The binder covers a patch of acylphosphatase from Changpingibacter yushuensis made up of one face of a helix, the neighbouring strands and the N-terminal tail. It is a nanobody of 112 residues, numbered sequentially along the chain. All structures and outcomes here are computed, and remain plausible predictions that no measurement has checked.

Target sequence: MNEHNLAVEVRISGIVQGVGFRYWAWSVANELGVHGWVRNDPDGDVLAHLEGPEPAIATMIKRLHNGPRFARVTQVETVEGTFRGLRDFSMQ

Starting nanobody: EVQLVESGGGLVQAGGSLRLSCVASGIDVEDHIMAWYRQPPGNERDWVATILADLTLYADSVKGRFTVSRDNAKNTLYLQMNSLEPEDTATYYCWDQDNDIWGQGTLVTVSS

Predicted starting complex, target first:
């Protein structure tokens, strides 16, 4: 199977800050082998840059629709990103 | 038992259009990560498009030409292929990523 490496920029909206979202996302990304970063946006959203094989990116995005236990995700928006070749997933 | 059945393949001239269908049973396609892959003659299966909820992702080679969609009432995944090129010649497969189940494929041949 021929895998494609993608880069995706994600904006996650809802009750998503102050609920352990970034730590949870870091844990999921490491489980899936997804690289990139996650941060809180001043407007209350969570932003992420995801890069990796397409199936891992799809699984990560599906997980982001639910978030950690106390999150209430109302929207996950994605746009194409630029692949940077990052070798880890960081919380910013 | 999960089953996926592709249809709609055939012979089409370059520049033409074709719509593929993938009828699913044993799952609700709206709840799964569903994808189209294609296998050109003599090559590996290669990713084409993915649909998850309202999110769609496309390989660079098909962006702007192919559209993945679904009809939840018919439990059917679609691939609309426009501006077809000879390089699009392949057997096209539907994939349920969550269960790792493939359909049998449908052959698309694009002639010059």
């Amino acid at each position: 199977m021929n895998e494609h490496n993608l880069a995706v920029e994600v904006r996650i909206s809802g009750i998503v800050q102050g609920v352990g979202f970034r730590y949870w996302a870091w844990s999921v990304a490491n489980e899936l082998g997804v690289h990139g970063w996650v941060r809180n946006d001043p407007d209350g959203d969570v932003l992420a840059h995801l890069e990796g094989p397409e199936p891992a990116i799809a699984t990560m995005i599906k997980r982001l629709h639910n978030g950690p236990r106390f999150a209430r995700v109302t929207q996950v928006e994605t746009v194409e990103g630029t692949f940077r070749g990052l070798r880890d997933f960081s919380m910013q | 038992e999960v089953q996926l059945v592709e249809s709609g393949g055939g012979l089409v001239q370059a520049g033409g259009s074709l719509r593929l269908s993938c009828v699913a049973s044993g799952i609700d396609v709206e709840d799964h990560i569903m994808a189209w892959y294609r296998q050109p003659p003599g090559n590996e299966r290669d990713w084409v498009a993915t649909i998850l909820a309202d999110l769609t992702l496309y390989a660079d080679s098909v962006k702007g030409r192919f559209t993945v969609s679904r009809d939840n009432a018919k439990n059917t995944l679609y691939l609309q292929m426009n501006s077809l090129e000879p390089e699009d010649t392949a057997t096209y497969y539907c994939w349920d990523q969550d269960n790792d189940i493939w359909g049998q494929g449908t052959l698309v041949t694009v002639s010059s």

At the start, the binder's CDRs lie mainly against the target helix from E54 to H65, while its framework meets the target's tail and E80. Each variant is compared with the reference, the best design up to that point.

## I33F+L57I+A59V

The predicted status of I33F+L57I+A59V is affinity greatly diminished versus the reference. Binder I33 in CDR1 packs against target A58, T59 and K62, whereas the larger F33 meets A58 and I61. In CDR2, I57 and V59 turn glancing contacts into packing on target L6 and H4, respectively.

Despite gains elsewhere, including a hydrogen bond from binder Y37 to target E54, binder D31, E44 and D46 lose their hydrogen bonds. This suggests a shifted fit that cannot be assigned to one replacement.

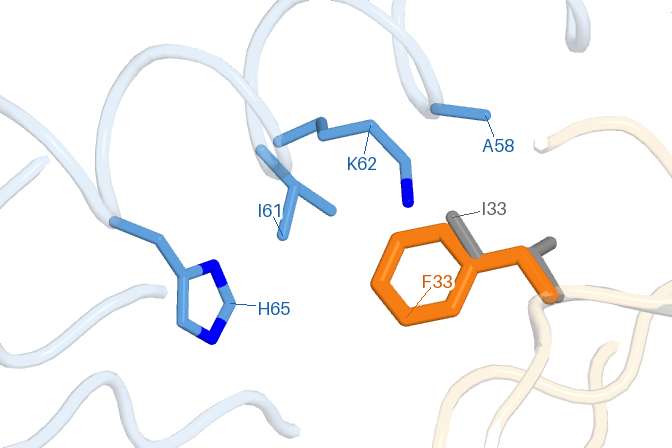
I33F near target A58, I61, K62 and H65, with the old binder laid onto the new pose, the old side chain gray, the new orange and the target blue. Here and below, any dashes link polar atoms that lie close in one sampled model; some don't hold up in repeat predictions, and the text doesn't count them.

## Q97W

Predicted affinity after Q97W stands far below that of the reference. Binder Q97 in CDR3 packs on target P55 and hydrogen-bonds to its backbone and to T59. With tryptophan the model finds no reliable placement, probably because the bulky ring cannot reproduce the slim amide's bonds.

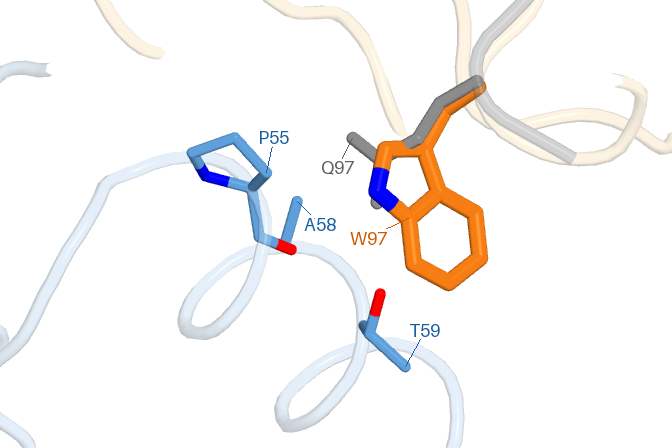
Q97W laid onto the earlier pose, beside target P55, A58 and T59.

## D100Q

For the D100Q variant, the interface with the target is predicted to bind better. Neither side chain at this CDR3 position touches the target steadily, and binder R45 and W102 lose their contacts with the target's tail, so the contacts do not explain the gain. Removing a negative charge may help indirectly. This variant becomes the reference.

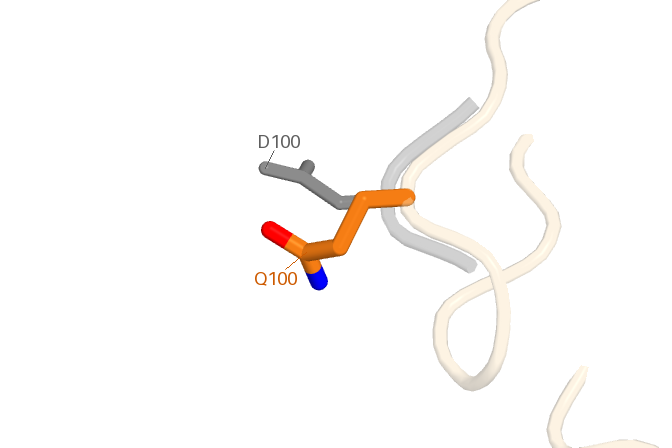
D100Q, with no target residue close enough to draw.

## I33W

Modelled binding to the target, given I33W, drops sharply. In the reference, binder I33 rests on target A58 and K62, but W33 leaves the complex without a dependable pose. The space against the helix seems too small for an indole.

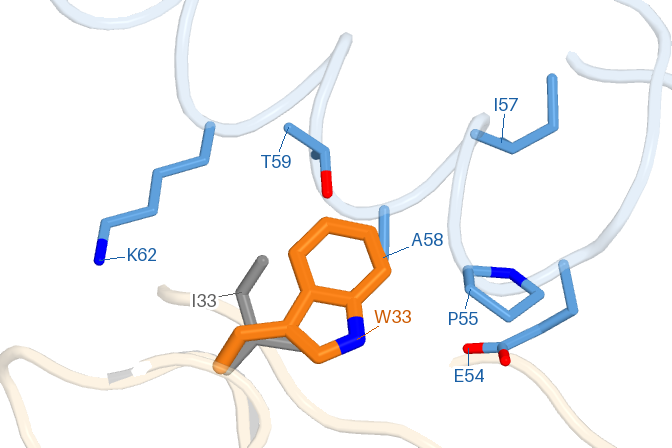
I33W laid onto the earlier pose, near target E54, A58, T59 and K62.

## I33L+T50V+L55P

If I33L+T50V+L55P is tested, it is expected to come out far behind the reference. No convincing complex forms. Leucine reshapes the side chain facing target A58, and valine lacks the hydroxyl through which binder T50 bonds to target E54. Proline constrains CDR2 where binder L55 packs on target I61 and T78. Any of these could be responsible.

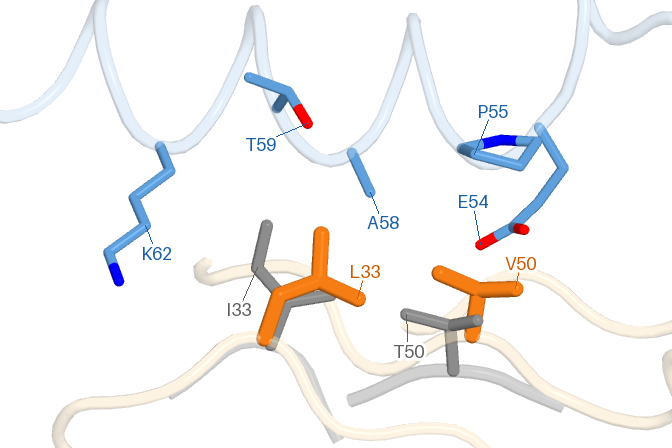
I33L and T50V laid onto the earlier pose, near target E54, A58 and K62.

## L57V

With L57V, predicted affinity is diminished versus the reference. Binder position 57 packs on target L6 both before and after, and binder W102 regains its contact with target M1. The contacts give no clear cause, although the shorter valine may cover L6 less fully.

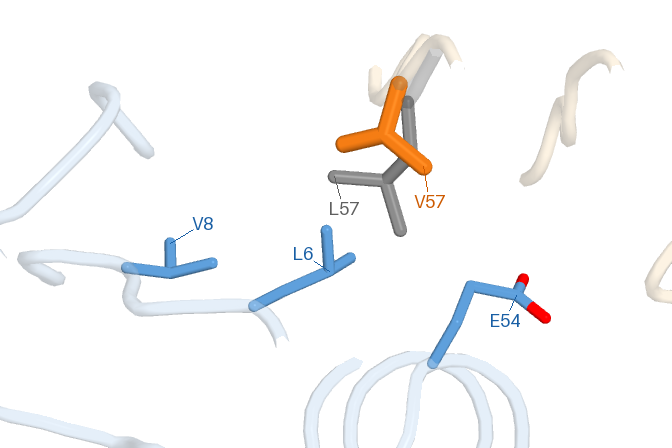
L57V beside target L6, V8 and E54.

## D28T+H32N+A53F

Computed affinity after D28T+H32N+A53F stands above that of the reference. In CDR1, position 28 has no steady target contact, and position 32 only grazes target K62 with either side chain. In CDR2, F53 packs on target H65 as alanine did, but offers the imidazole a broad aromatic surface. That is a plausible source of the gain, though it is not isolated here. All three replacements enter the reference, alongside D100Q.

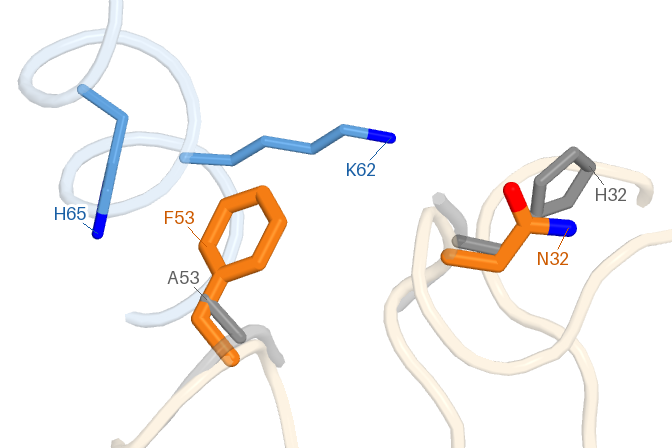
A53F and H32N near target K62 and H65.

## I33L+L52Y+D98E

For the I33L+L52Y+D98E variant, the interface is predicted to bind much worse. In the reference, all three binder positions converge on target K62: I33 and L52 pack against it, and D98 forms a salt bridge with it. The variant has no trustworthy pose. Glutamate keeps the charge and the other two keep nonpolar surface, so shape and reach may matter here, though the individual effects cannot be separated.

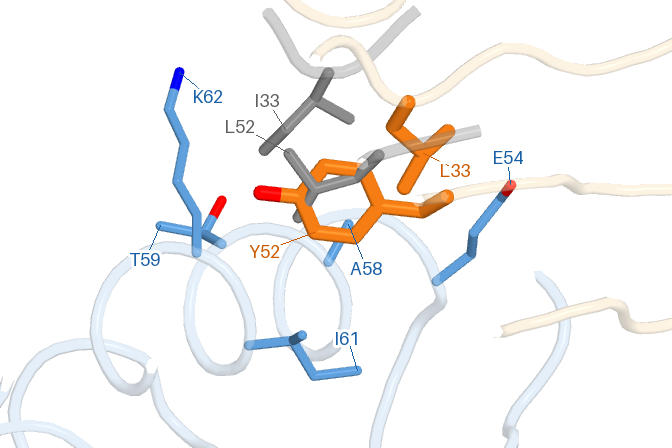
L52Y and I33L near target A58, I61 and K62.

## F53D

Predicted binding, given F53D, drops. The binder trades packing on target H65 for a hydrogen bond to it. Aspartate offers less surface and is costly to strip of water, which the new bond apparently does not repay. This supports a useful role for the ring.

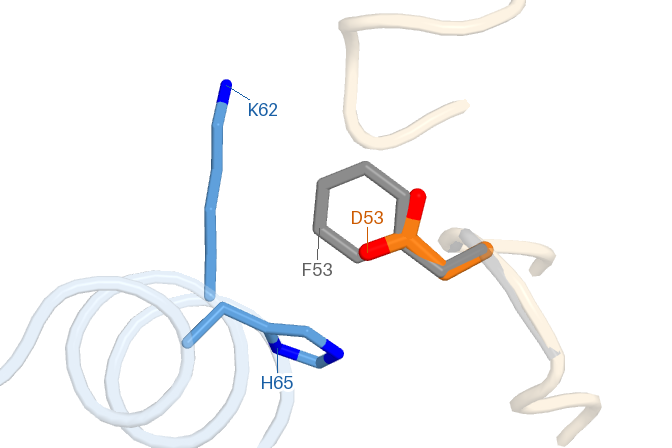
F53D beside target K62 and H65.

## I33F

If I33F is tested alone, the model expects it to finish far behind the reference. Isoleucine's packing on target A58 and K62 gives way to an uncertain pose. Like tryptophan, phenylalanine appears too bulky here, so it could have accounted for much of the loss in the first variant.

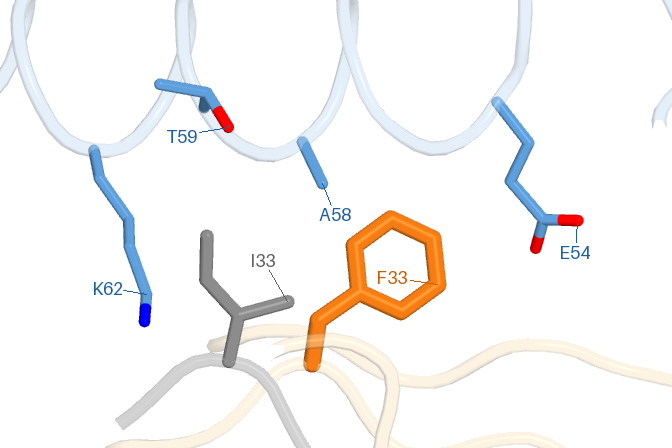
I33F near target E54, A58, T59 and K62.

## I33N

The computed status of I33N is affinity much diminished versus the reference. Asparagine is close to isoleucine in size, yet the binder again cannot be placed with confidence. An amide probably suits the methyl of target A58 and the hydrocarbon stem of K62 poorly. The position seems to need both nonpolar character and compact shape.

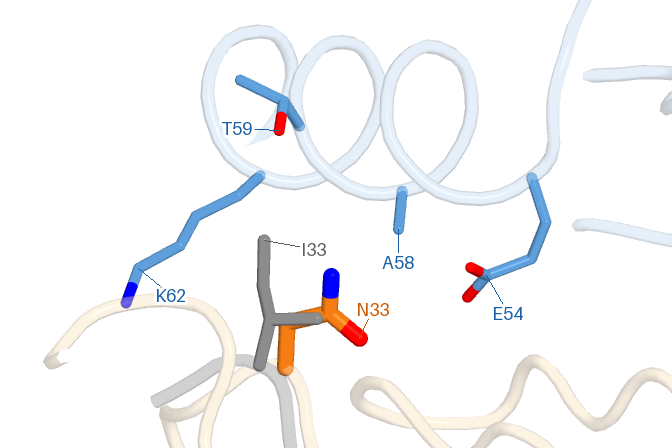
I33N near target E54, A58, T59 and K62.

## D31Y

Predicted affinity after D31Y stands about level with that of the reference. Binder position 31 hydrogen-bonds to target K62 through its backbone, and tyrosine preserves that bond, which likely explains the tolerance of so different a side chain. The reference keeps D31.

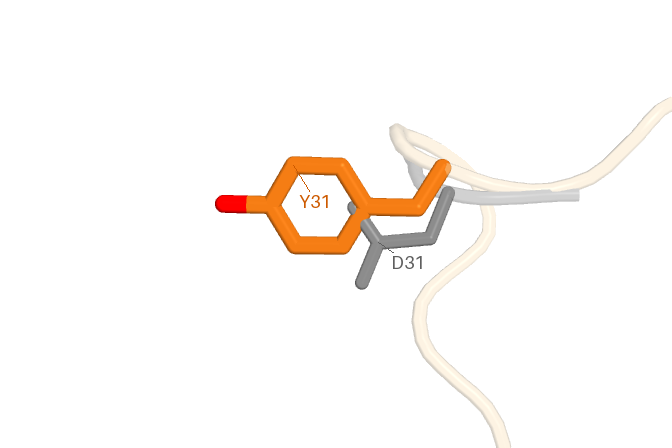
D31Y, with no target residue near enough to show.

## N32H

For the N32H variant, the modelled interface binds essentially no differently. Both side chains merely brush target K62. Since this restores the starting residue, the earlier gain more likely came from A53F or D28T than from H32N. The reference retains N32.

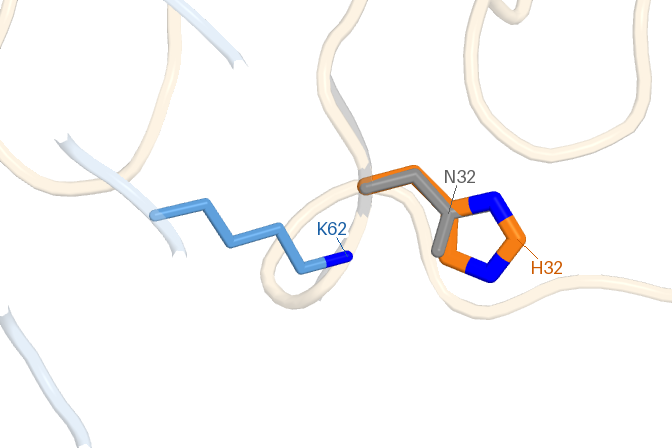
N32H beside target K62.

## L52Q

Binding to the target, given L52Q, is predicted to fall steeply. Binder L52 in CDR2 packs on target I61 and K62, whereas glutamine yields no settled complex. Placing a polar amide against this largely hydrocarbon surface probably removes an important hydrophobic anchor.

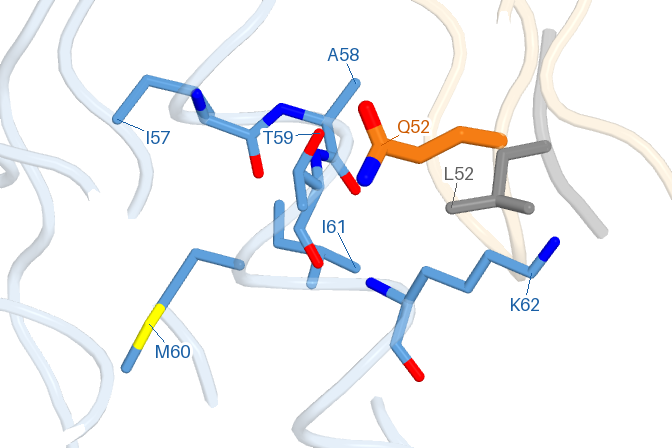
L52Q laid onto the earlier pose, near target A58, I61 and K62.

## D31W+L57Y+Q97Y

If D31W+L57Y+Q97Y is tested, it should by prediction trail the reference widely. The model cannot place it reliably. Tyrosine may crowd target L6 at binder position 57, and at 97 it removes the amide that bonds to target P55 and T59. Given the tolerance of D31Y, D31W is the least likely cause, but none is isolated.

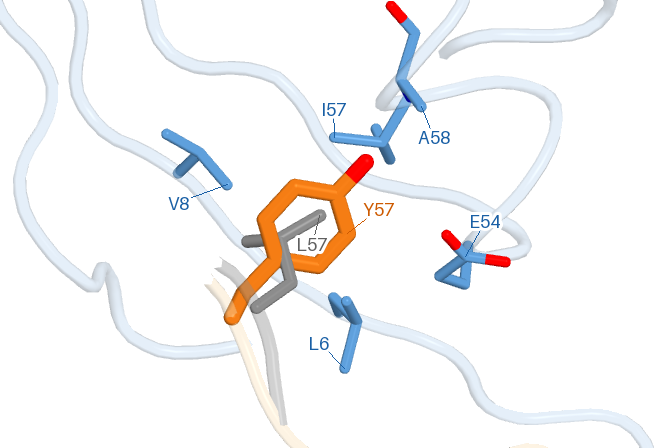
L57Y laid onto the earlier pose, near target L6, V8 and E54.

## T50P+L57K+D98Y

With T50P+L57K+D98Y, predicted affinity is severely diminished versus the reference, and no credible pose emerges. Proline removes the hydroxyl that bonds to target E54, lysine brings charge to the nonpolar contact with target L6, and tyrosine cannot form the salt bridge with target K62. Their separate costs are unknown.

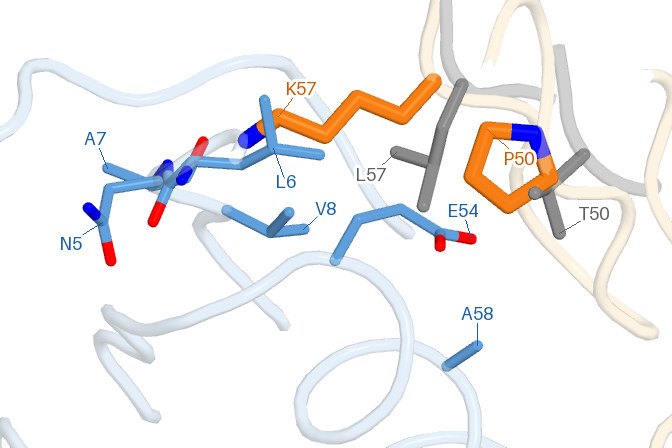
L57K and T50P laid onto the earlier pose, near target L6, V8 and E54.

## T50D+F53Y+L55F

Expected affinity after T50D+F53Y+L55F stands far below that of the reference. The binder's placement is again unresolved. Aspartate would face the like charge of target E54, and phenylalanine may overfill the space binder L55 occupies against target I61 and T78. Adding a hydroxyl to the ring on target H65 looks milder, but cannot be judged separately.

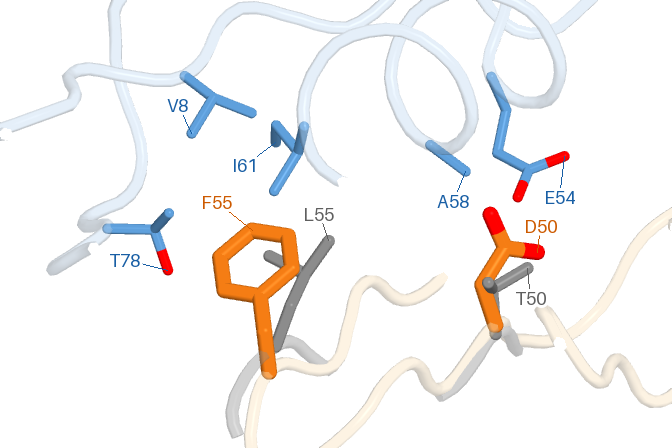
L55F and T50D laid onto the earlier pose, near target E54, I61 and T78.

## What the target asks of a binder

The best design carries D28T+H32N+A53F+D100Q. It has a confidently modelled interface and is predicted to bind far better than the starting nanobody.

Final sequence: EVQLVESGGGLVQAGGSLRLSCVASGITVEDNIMAWYRQPPGNERDWVATILFDLTLYADSVKGRFTVSRDNAKNTLYLQMNSLEPEDTATYYCWDQDNQIWGQGTLVTVSS

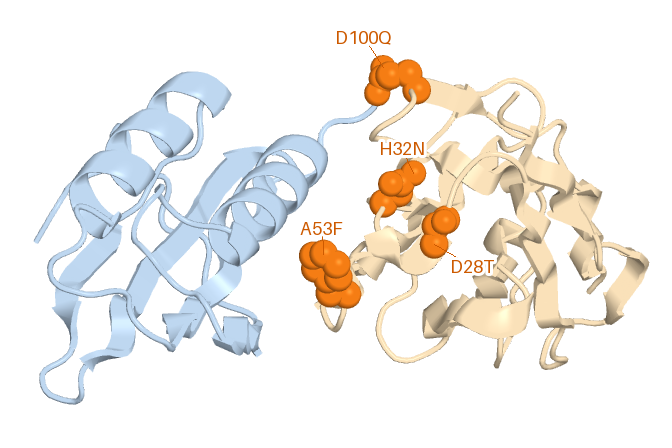
The final complex, with the target pale blue, the binder pale orange and the side chains that differ from the start as orange spheres.

The predictions favor compact aliphatic side chains against the target helix: binder I33 on target A58 and K62, and binder L52 on target I61 and K62. They prefer leucine to valine at binder 57, against target L6, and phenylalanine to aspartate at binder 53, against target H65. Binder Q97 supplies an amide for target P55 and T59, while away from the contacts, binder 100 fares better as glutamine than as aspartate.

Binder T50 gives target E54 a hydroxyl, binder L55 covers target I61 and T78, and binder D98 gives target K62 a negative charge. These seem worth keeping, although they are replaced only in combinations. The framework contacts of binder E44, D46, W47 and K63 persist but are never varied. Binder positions 31 and 32 tolerate the single replacements tried.

The predictions argue most strongly against aromatic bulk at binder 33 and 97, and against polar amides at 33 and 52, where the starting side chains already appear well matched to the helix.